User: The target is protein YxiB: MHSEMLLHSVKADLHEKQEQIHQLKRVLHEIRQIKHDFSEAQHLIHRPHLNREAWRGTHAERFEDIREGMNKAYQQIKSDQVSGIIESIEGKIHSLEGDVYSIRRQITRIEHEIEKEKHKK

The starting antibody Fv, numbered sequentially along each chain, is: VH: QVQLVESGGGVVRPGRSLRLSCAASGFTLSSSDMNWVRQAPGKGLEWVAYINYDGSRKMYRDSVKGRFTISRDDSKNTLYLQMNSLRTEDTAVYYCARASNGDDDSDYFYGIMDVWGLGTTVTVSS VL: DIVMTQSPLSLSVTPGEPASISCRSSQSRSGYISNKDLDWYLQKPGHSPQLLIYLGDILYSGVPDRFSGSGSGTEYTLKISRVEAEDVGVYYCMQALQFSLTFGQGTKLEIK

Here is the predicted structure of the unmutated complex.
């Protein structure tokens, strides 16, 4: 009775952790797609191309400065922010998978104890 | 009779690829988690890779991650190990092993390997 | 990775005498019950490994009861009450706490 109640509680904890992993993997997939889409859009920073023979002066220099600033901002978002979020989610998934593994081995031990008690009669 | 039989081993040069197969009989592969374990000549056992019963979880030892891929084809009752970019330190006998869950309605259980194949030899040399 | 350290690495035993093999893990894990996440395998000469004991002290089906396991946490022991000729081979402990799964170095058992 005590071991059977423990088994039920431990299985409930297992199912909760498995659902968390499922949700995080779904989120991770979406974020990786966002990173890909962001990278594909980066080439738009370089349009239109300024022909230095035809475009000169203060306005052309300001446009190139703005373009360079936009390119740097894109790199910071892609490299620092999105990749950092991905790494954090991957770390949490690995931690939860370790918990699931440990819980499943404990369930096996608990089931063994229950079966052993049944055969003592 | 429950049995696992590996095949696909051979002698290859470094940088080449091999695909190992593990044919299961006497049980349905789709009900089991599976492992690959290797043993270098004169050395001990070394775990290589794991795949769960539906293929949704795969684990690799660090030294093979990115080079080896474990997979299963339940319609053929067969486990695979795709080994790319082989190195001399990959030289070993490769075993597949079934992870036991205990009896009927228990969750799958990692790490306990109750049925082992006969092994297939992979030699990576210049 | 969890390091498994076996002792001794080689053992020569007179038939009928007891044998004892130790295994120490670099880590342990607390859980809902006492942690015994260690399995024992025997590899007889020229054969594949075979499971002897799992979860610290549970004897696998068909394994003679002269084999026993004990221990918990980081320290585990395999005992053979009376060694027989068919017990020759290399004994491995394996931690099953977490991936990567890791084996001890092996203990070679020989008949003196």
């Amino acid at each position: 009775m005590h071991s059977e109640m423990l088994l039920h509680s431990v299985k409930a904890d297992l199912h909760e952790k498995q659902e968390q992993i499922h949700q995080l993997k779904r989120v991770l997939h979406e974020i990786r797609q966002i990173k890909h889409d962001f990278s594909e859009a980066q080439h738009l920073i370089h349009r239109p191309h300024l022909n230095r023979e035809a475009w000169r002066g203060t306005h052309a220099e300001r446009f190139e400065d703005i373009r360079e600033g936009m390119n740097k901002a894109y790199q910071q978002i892609k490299s620092d922010q999105v990749s950092g979020i991905i790494e954090s989610i991957e770390g949490k998934i690995h931690s939860l998978e370790g918990d699931v593994y440990s819980i499943r081995r404990q369930i096996t031990r608990i089931e063994h104890e229950i079966e052993k008690e049944k055969h003592k009669k | 009779q429950v049995q696992l039989v590996e095949s696909g081993g051979g002698v290859v040069r470094p940088g080449r690829s091999l695909r190992l197969s593990c044919a299961a009989s006497g049980f349905t592969l789709s009900s089991s988690d599976m492992n690959w374990v290797r043993q270098a000549p004169g050395k001990g056992l070394e775990w290589v890779a794991y795949i769960n019963y539906d293929g949704s979880r795969k684990m690799y030892r660090d030294s093979v991650k990115g080079r080896f891929t474990i997979s299963r084809d339940d319609s053929k009752n067969t486990l695979y190990l795709q080994m790319n970019s082989l190195r001399t330190e990959d030289t070993a006998v490769y075993y597949c092993a079934r992870a036991s869950n205990g009896d009927d309605d228990s969750d799958y259980f990692y790490g306990i390997m109750d049925v082992w194949g006969l092994g297939t030899t992979v030699t990576v040399s210049s | 990775d969890i390091v498994m350290t076996q002792s001794p690495l080689s053992l020569s035993v007179t038939p009928g005498e007891p044998a004892s093999i130790s295994c120490r893990s670099s880590q342990s894990r607390s859980g809902y019950i006492s942690n015994k996440d260690l399995d024992w395998y025997l590899q007889k000469p020229g054969h594949s490994p075979q499971l002897l004991i799992y979860l610290g002290d549970i004897l696998y089906s068909g394994v003679p009861d002269r084999f026993s396991g004990s221990g918990s946490g980081t320290e585990y022991t395999l005992k053979i009450s009376r060694v027989e000729a068919e017990d020759v081979g290399v004994y491995y402990c394996m931690q099953a706490l977490q991936f990567s799964l890791t084996f001890g170095q092996g203990t070679k058992l020989e008949i003196k």

Advisor: All structures and outcomes here come from computed predictions, not from measurements of binding.

User: The first trial is light-chain G31Y+D39F, both in CDR-L1. The starting design has no reliable pose to show what either residue touches. Verdict on the pair?

Advisor: Predicted to be detrimental. The variant cannot be placed reliably either, so contacts offer no explanation. The starting sequence remains the working design.

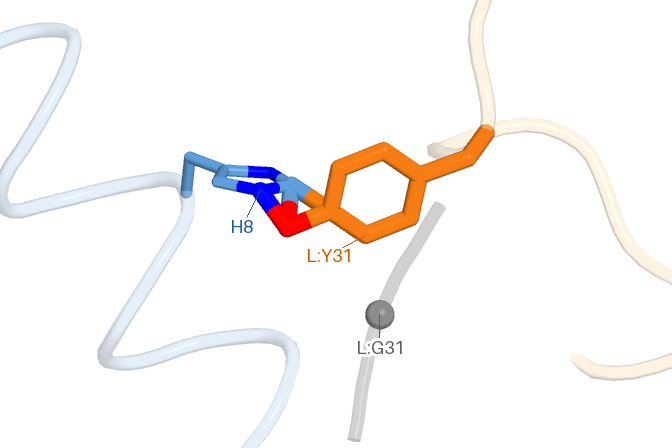
Light-chain G31Y near target H8, with the old binder laid onto the new pose, the old side chain in gray, the new one in orange and the target in blue. Throughout, dashed lines are the polar contacts of just the one model drawn; the text goes by what most predictions agree on, which may be fewer bonds.

User: Heavy-chain I112, in CDR-H3, likewise has no assignable contacts. Is I112A tolerated without loss of predicted affinity?

Advisor: Yes, and predicted affinity even improves greatly. The antibody now takes a defined pose, with A112 just grazing target R105. So light a contact suggests that the gain comes from removing bulk that crowds the interface or distorts the loop. I112A enters the working design.

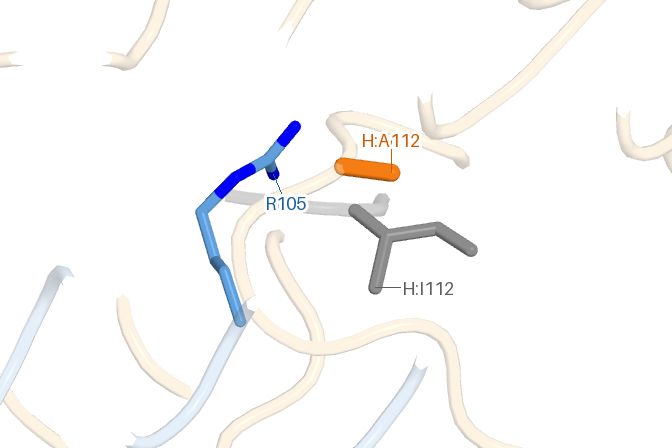
Heavy-chain I112A beside target R105.

User: Light-chain Y32, in CDR-L1, rests against target V10, D13 and I103, with a hydrogen bond to D13 and a backbone hydrogen bond to Q106. Heavy-chain A112 only brushes target R105. What is the expected binding outcome of heavy-chain A112P + light-chain Y32S?

Advisor: Probably much diminished binding, and the working design stays as it is. The pose becomes uncertain. Proline may constrain CDR-H3, and serine lacks the ring that covers the target surface, but this trial cannot separate the two effects.

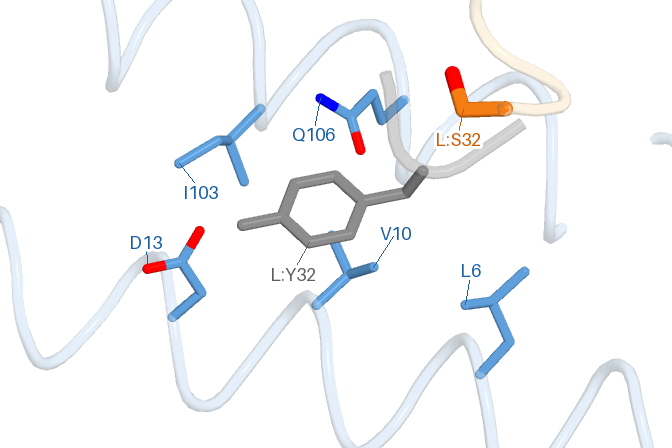
Light-chain Y32S with target L6, V10, D13, I103 and Q106.

User: Heavy-chain Y50, in CDR-H2, lies against target Y101, while light-chain framework residue Y54 has no consistent partner. Verdict on heavy-chain Y50F + light-chain Y54H?

Advisor: Detrimental in the prediction, so neither is kept. F50 loses steady contact with the target, and H54 only skims target R105 and T108. Heavy-chain Y108 gains contact with target H112, and heavy-chain R57 moves away from target R104. The Y50 hydroxyl may help seat its ring, although either replacement could cause the decline.

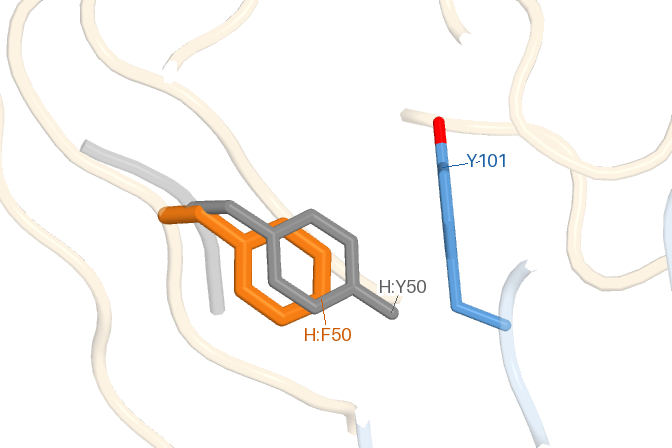
Heavy-chain Y50F beside target Y101.

User: Light-chain Y32 still contacts target V10, D13, I103 and Q106. Is Y32H alone tolerated without loss of predicted affinity?

Advisor: No, affinity is predicted to fall, and tyrosine stays. Histidine holds no lasting target contact, and neighboring light-chain I33 comes off target R109. The smaller, more polar ring probably cannot both cover the hydrophobic patch and reach target D13.

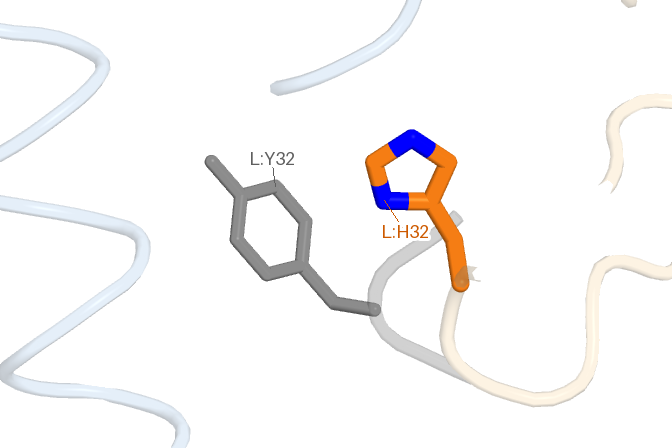
Light-chain Y32H, with the old binder laid onto the new pose and no target residue close enough to draw.

User: Light-chain L55, in CDR-L2, nestles against target R105, T108 and R109 and has a backbone hydrogen bond to R109. What is the expected binding outcome of L55W?

Advisor: Probably diminished binding, so leucine is retained. Tryptophan meets target T108, R109 and H112, giving up R105 and the hydrogen bond. In the heavy chain, Y110 loses its packing against target Y101 and R104 as F109 takes over, N101 loses its backbone hydrogen bond to target R104, and R57 reaches target V100. The large ring seems to shift the fit of both chains.

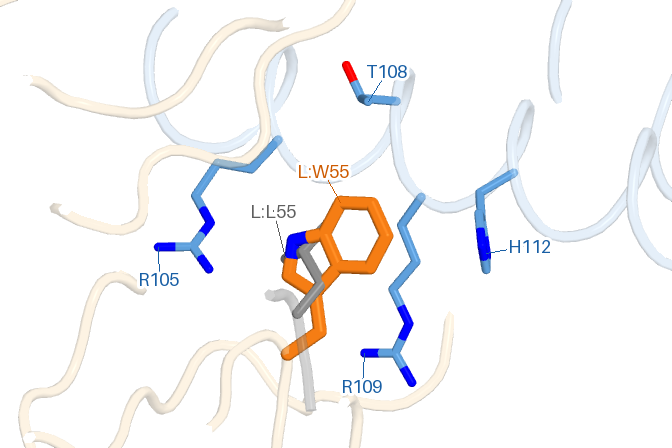
Light-chain L55W among target R105, T108, R109 and H112.

User: Light-chain G31 makes only glancing contact with target Q106. Verdict on G31R?

Advisor: Beneficial, by prediction, and it joins the working design. Arginine also does no more than brush target Q106, so the contacts do not explain the gain.

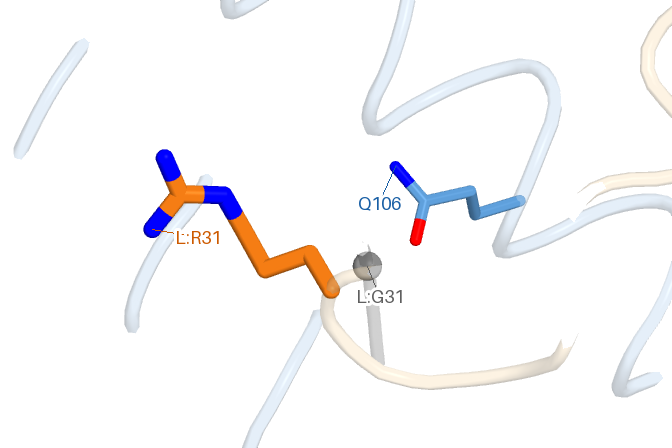
Light-chain G31R beside target Q106.

User: Heavy-chain Y110, in CDR-H3, lies against target Y101, R104 and R105, with a backbone hydrogen bond to R105. Light-chain D39 forms a salt bridge with that same arginine. Is heavy-chain Y110N + light-chain D39Y tolerated without loss of predicted affinity?

Advisor: No, predicted affinity drops sharply, and both are left behind. No dependable pose remains. Removing a broad aromatic surface and a negative charge together plausibly dismantles the site that holds target R105, though the share of each is unknown.

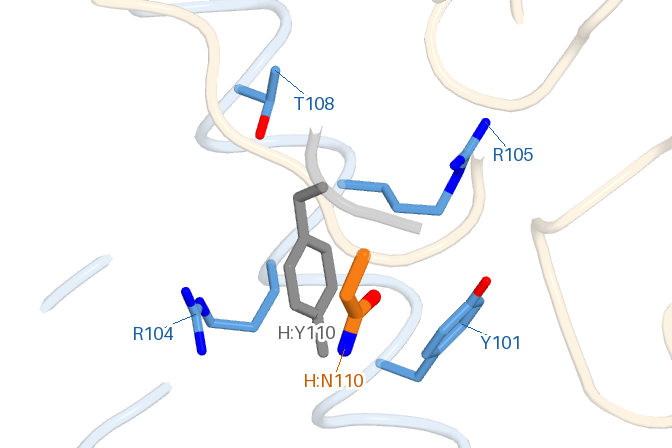
Heavy-chain Y110N, laid onto the earlier design's pose, with target Y101, R104, R105 and T108.

User: Light-chain Y32 now sits against target L6, V10 and D13, keeping its hydrogen bonds to D13 and Q106. What is the expected binding outcome of Y32R?

Advisor: Probably greatly diminished binding, so Y32 remains. Arginine makes a salt bridge with target D13 and a hydrogen bond to target S9, but the ring's packing is gone, as is that of light-chain D37 against target R105. A charge pair is apparently a poor substitute for covering the nonpolar target L6 and V10.

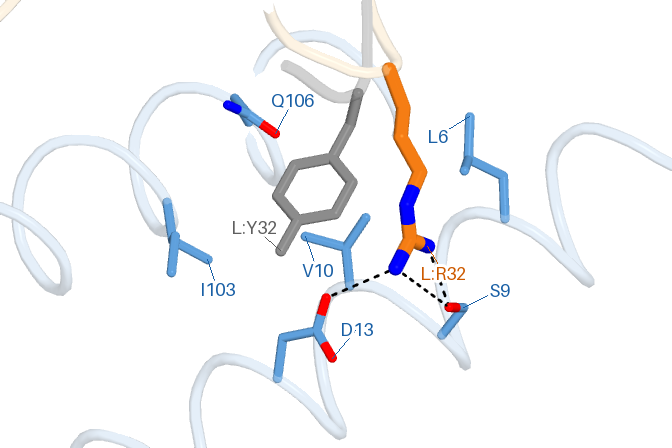
Light-chain Y32R with target L6, S9, V10, D13, I103 and Q106.

User: Heavy-chain Y50 leans on target Y101, and light-chain Y32 on target L6, V10 and D13. Verdict on heavy-chain Y50H + light-chain Y32M?

Advisor: Predicted to be strongly detrimental, leaving the working design unchanged. The variant has no trustworthy pose. Methionine is hydrophobic but lacks tyrosine's flat ring and hydroxyl, which may matter here, although Y50H could also contribute.

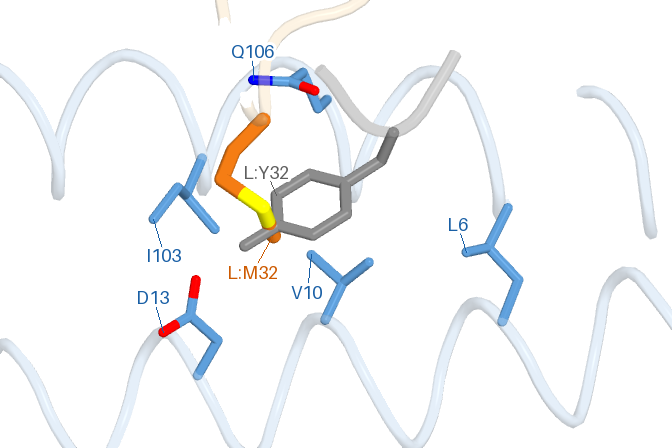
Light-chain Y32M, laid onto the earlier design's pose, with target L6, V10, D13, I103 and Q106.

User: Light-chain D39 makes a salt bridge with target R105, and light-chain D57, in CDR-L2, makes one with target R109. Is D39Q+D57Q tolerated without loss of predicted affinity?

Advisor: No, the computed loss is large, and both aspartates stay. The antibody no longer settles into a clear pose. Glutamine can form hydrogen bonds but carries no charge, which suggests that at least one of these salt bridges is important.

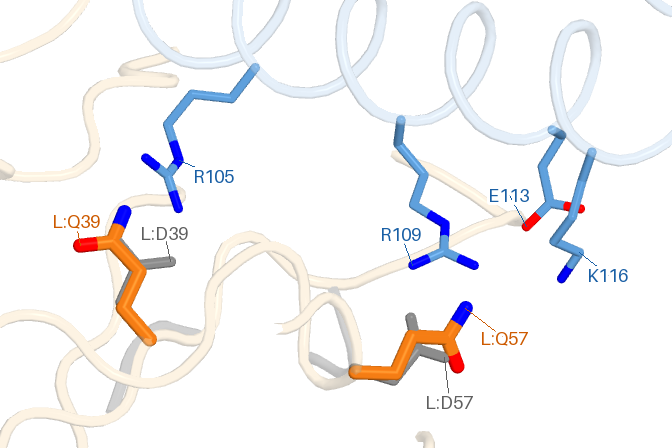
Light-chain D39Q+D57Q, laid onto the earlier design's pose, with target R105, R109, E113 and K116.

User: Light-chain Y32H comes up again, now next to R31, replacing the ring that covers target L6, V10 and D13. What is the expected binding outcome?

Advisor: Probably much diminished binding, so tyrosine is kept. Histidine again finds no stable partner. Light-chain I33 leaves target R109 and I110, and heavy-chain N101 loses its backbone hydrogen bond to target R104. Y32 appears to support contacts well beyond its own.

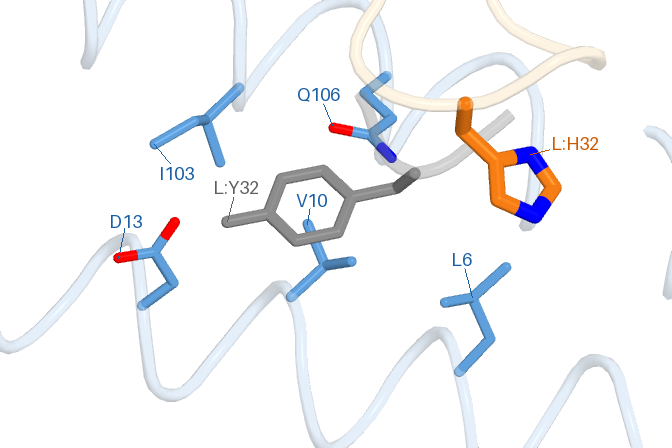
Light-chain Y32H with target L6, V10, D13, I103 and Q106.

User: Heavy-chain R57, in CDR-H2, touches target E97 and lies close to the positively charged target R104. Light-chain I58, in CDR-L2, rests on target H112. Verdict on heavy-chain R57V + light-chain I58L?

Advisor: Predicted to be beneficial, and both pass into the working design. V57 still touches target E97, and L58 still touches target H112. Valine may help by keeping the packing while removing repulsion from target R104, but this trial alone cannot assign the credit.

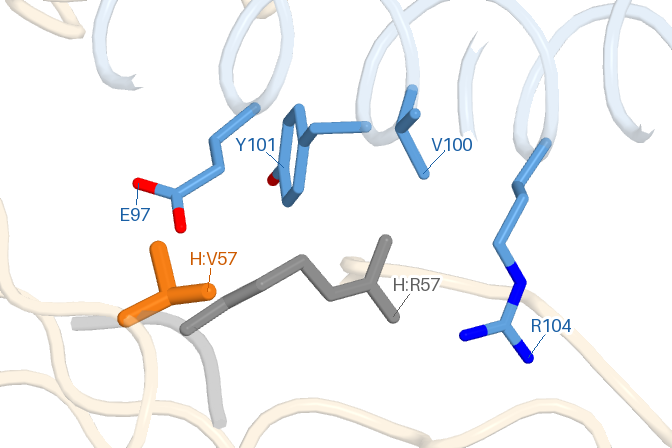
Heavy-chain R57V with target E97, V100, Y101 and R104.

User: Light-chain D37, in CDR-L1, presses against target R105 and forms a salt bridge with it. Is D37W tolerated without loss of predicted affinity?

Advisor: No, predicted affinity is lost, and aspartate stays. Tryptophan merely skims target R105 and Q106. Heavy-chain D33 and Y53 pick up target R104, but light-chain Y32 and I33 lose their packing against target D13 and R109, respectively. Trading the charge for a bulky ring probably unseats CDR-L1.

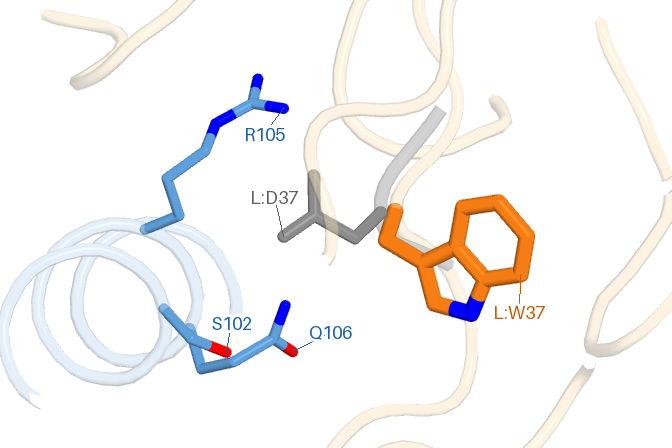
Light-chain D37W with target S102, R105 and Q106.

User: Light-chain R31 now forms a salt bridge with target D99 while sitting near the positive target K17. What is the expected binding outcome of R31T?

Advisor: Probably about unchanged binding, so R31 remains. Threonine makes a hydrogen bond to target Q106 instead. That bond and the relief of repulsion may offset the lost salt bridge.

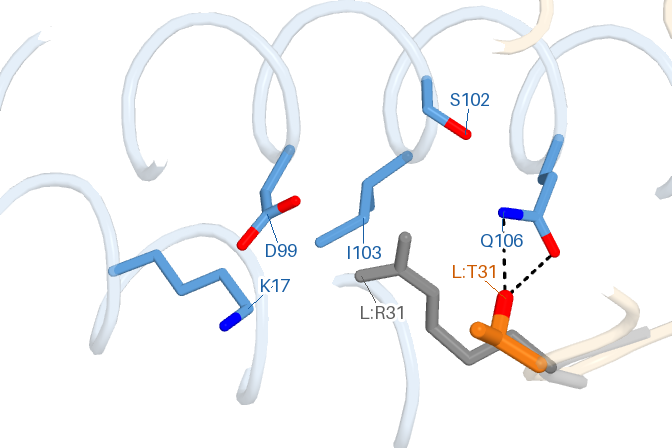
Light-chain R31T with target K17, D99, S102, I103 and Q106.

User: Light-chain L58 lies against target H112. Verdict on the reversal, L58I?

Advisor: Roughly neutral in the prediction, and leucine stays. Isoleucine also rests on target H112, while heavy-chain Y108 gains contact with target E115. Since either isomer serves, heavy-chain R57V probably accounts for the earlier paired gain.

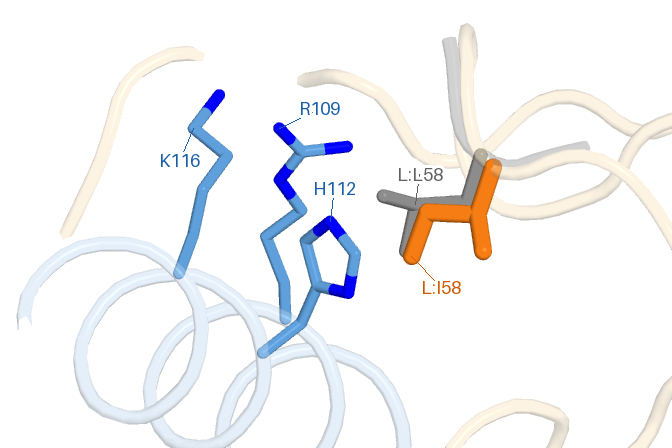
Light-chain L58I with target R109, H112 and K116.

User: Light-chain I33, in CDR-L1, lies along target R109 and I110, and light-chain D37 pairs with target R105. Is I33K+D37E tolerated without loss of predicted affinity?

Advisor: No, computed affinity falls, and neither is kept. Lysine finds no consistent partner, and glutamate only grazes target S102, R105 and Q106. Target R109 may repel the lysine, and glutamate may be too long for the salt bridge, but the effects are not separated.

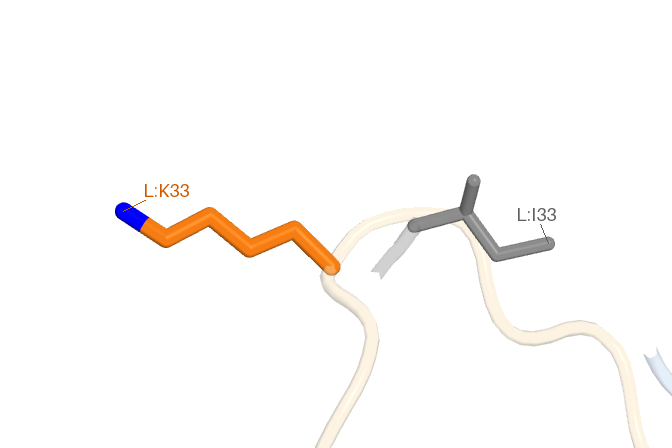
Light-chain I33K, with the old binder laid onto the new pose and no target residue close enough to draw.

User: Which design is best overall?

Advisor: The one with heavy-chain R57V+I112A and light-chain G31R+I58L. It is predicted to bind far better than the start, with a moderately confident interface. Its sequence is: VH: QVQLVESGGGVVRPGRSLRLSCAASGFTLSSSDMNWVRQAPGKGLEWVAYINYDGSVKMYRDSVKGRFTISRDDSKNTLYLQMNSLRTEDTAVYYCARASNGDDDSDYFYGAMDVWGLGTTVTVSS VL: DIVMTQSPLSLSVTPGEPASISCRSSQSRSRYISNKDLDWYLQKPGHSPQLLIYLGDLLYSGVPDRFSGSGSGTEYTLKISRVEAEDVGVYYCMQALQFSLTFGQGTKLEIK

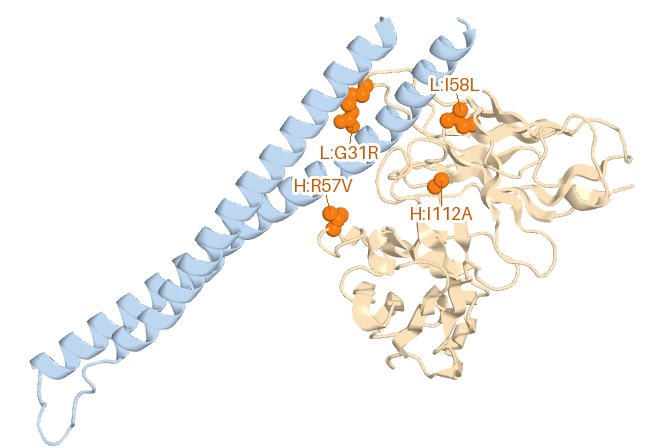
The whole final complex, with the target in pale blue, the binder in pale orange and the side chains that differ from the start as orange spheres.

User: What does this target want from a binder?

Advisor: The predictions favor short acidic side chains facing its helical arginines: light-chain D37 and D39 at target R105, and light-chain D57 at target R109. They also favor tyrosines, with light-chain Y32 over target V10, D13 and I103, heavy-chain Y50 on target Y101, and heavy-chain Y110 across target Y101, R104 and R105. The case for Y32 is clearest, since the other two change only in paired trials. Aliphatic light-chain I33 and L55 complete the packing around target R109.

Small alanine is preferred at heavy-chain 112, and uncharged valine at heavy-chain 57. Light-chain 31 accepts arginine or threonine, and light-chain 58 leucine or isoleucine. The predictions argue against replacing light-chain Y32, neutralizing the aspartates or putting tryptophan at light-chain 37 or 55, and, less certainly, against positive charges beside target R104 and R109.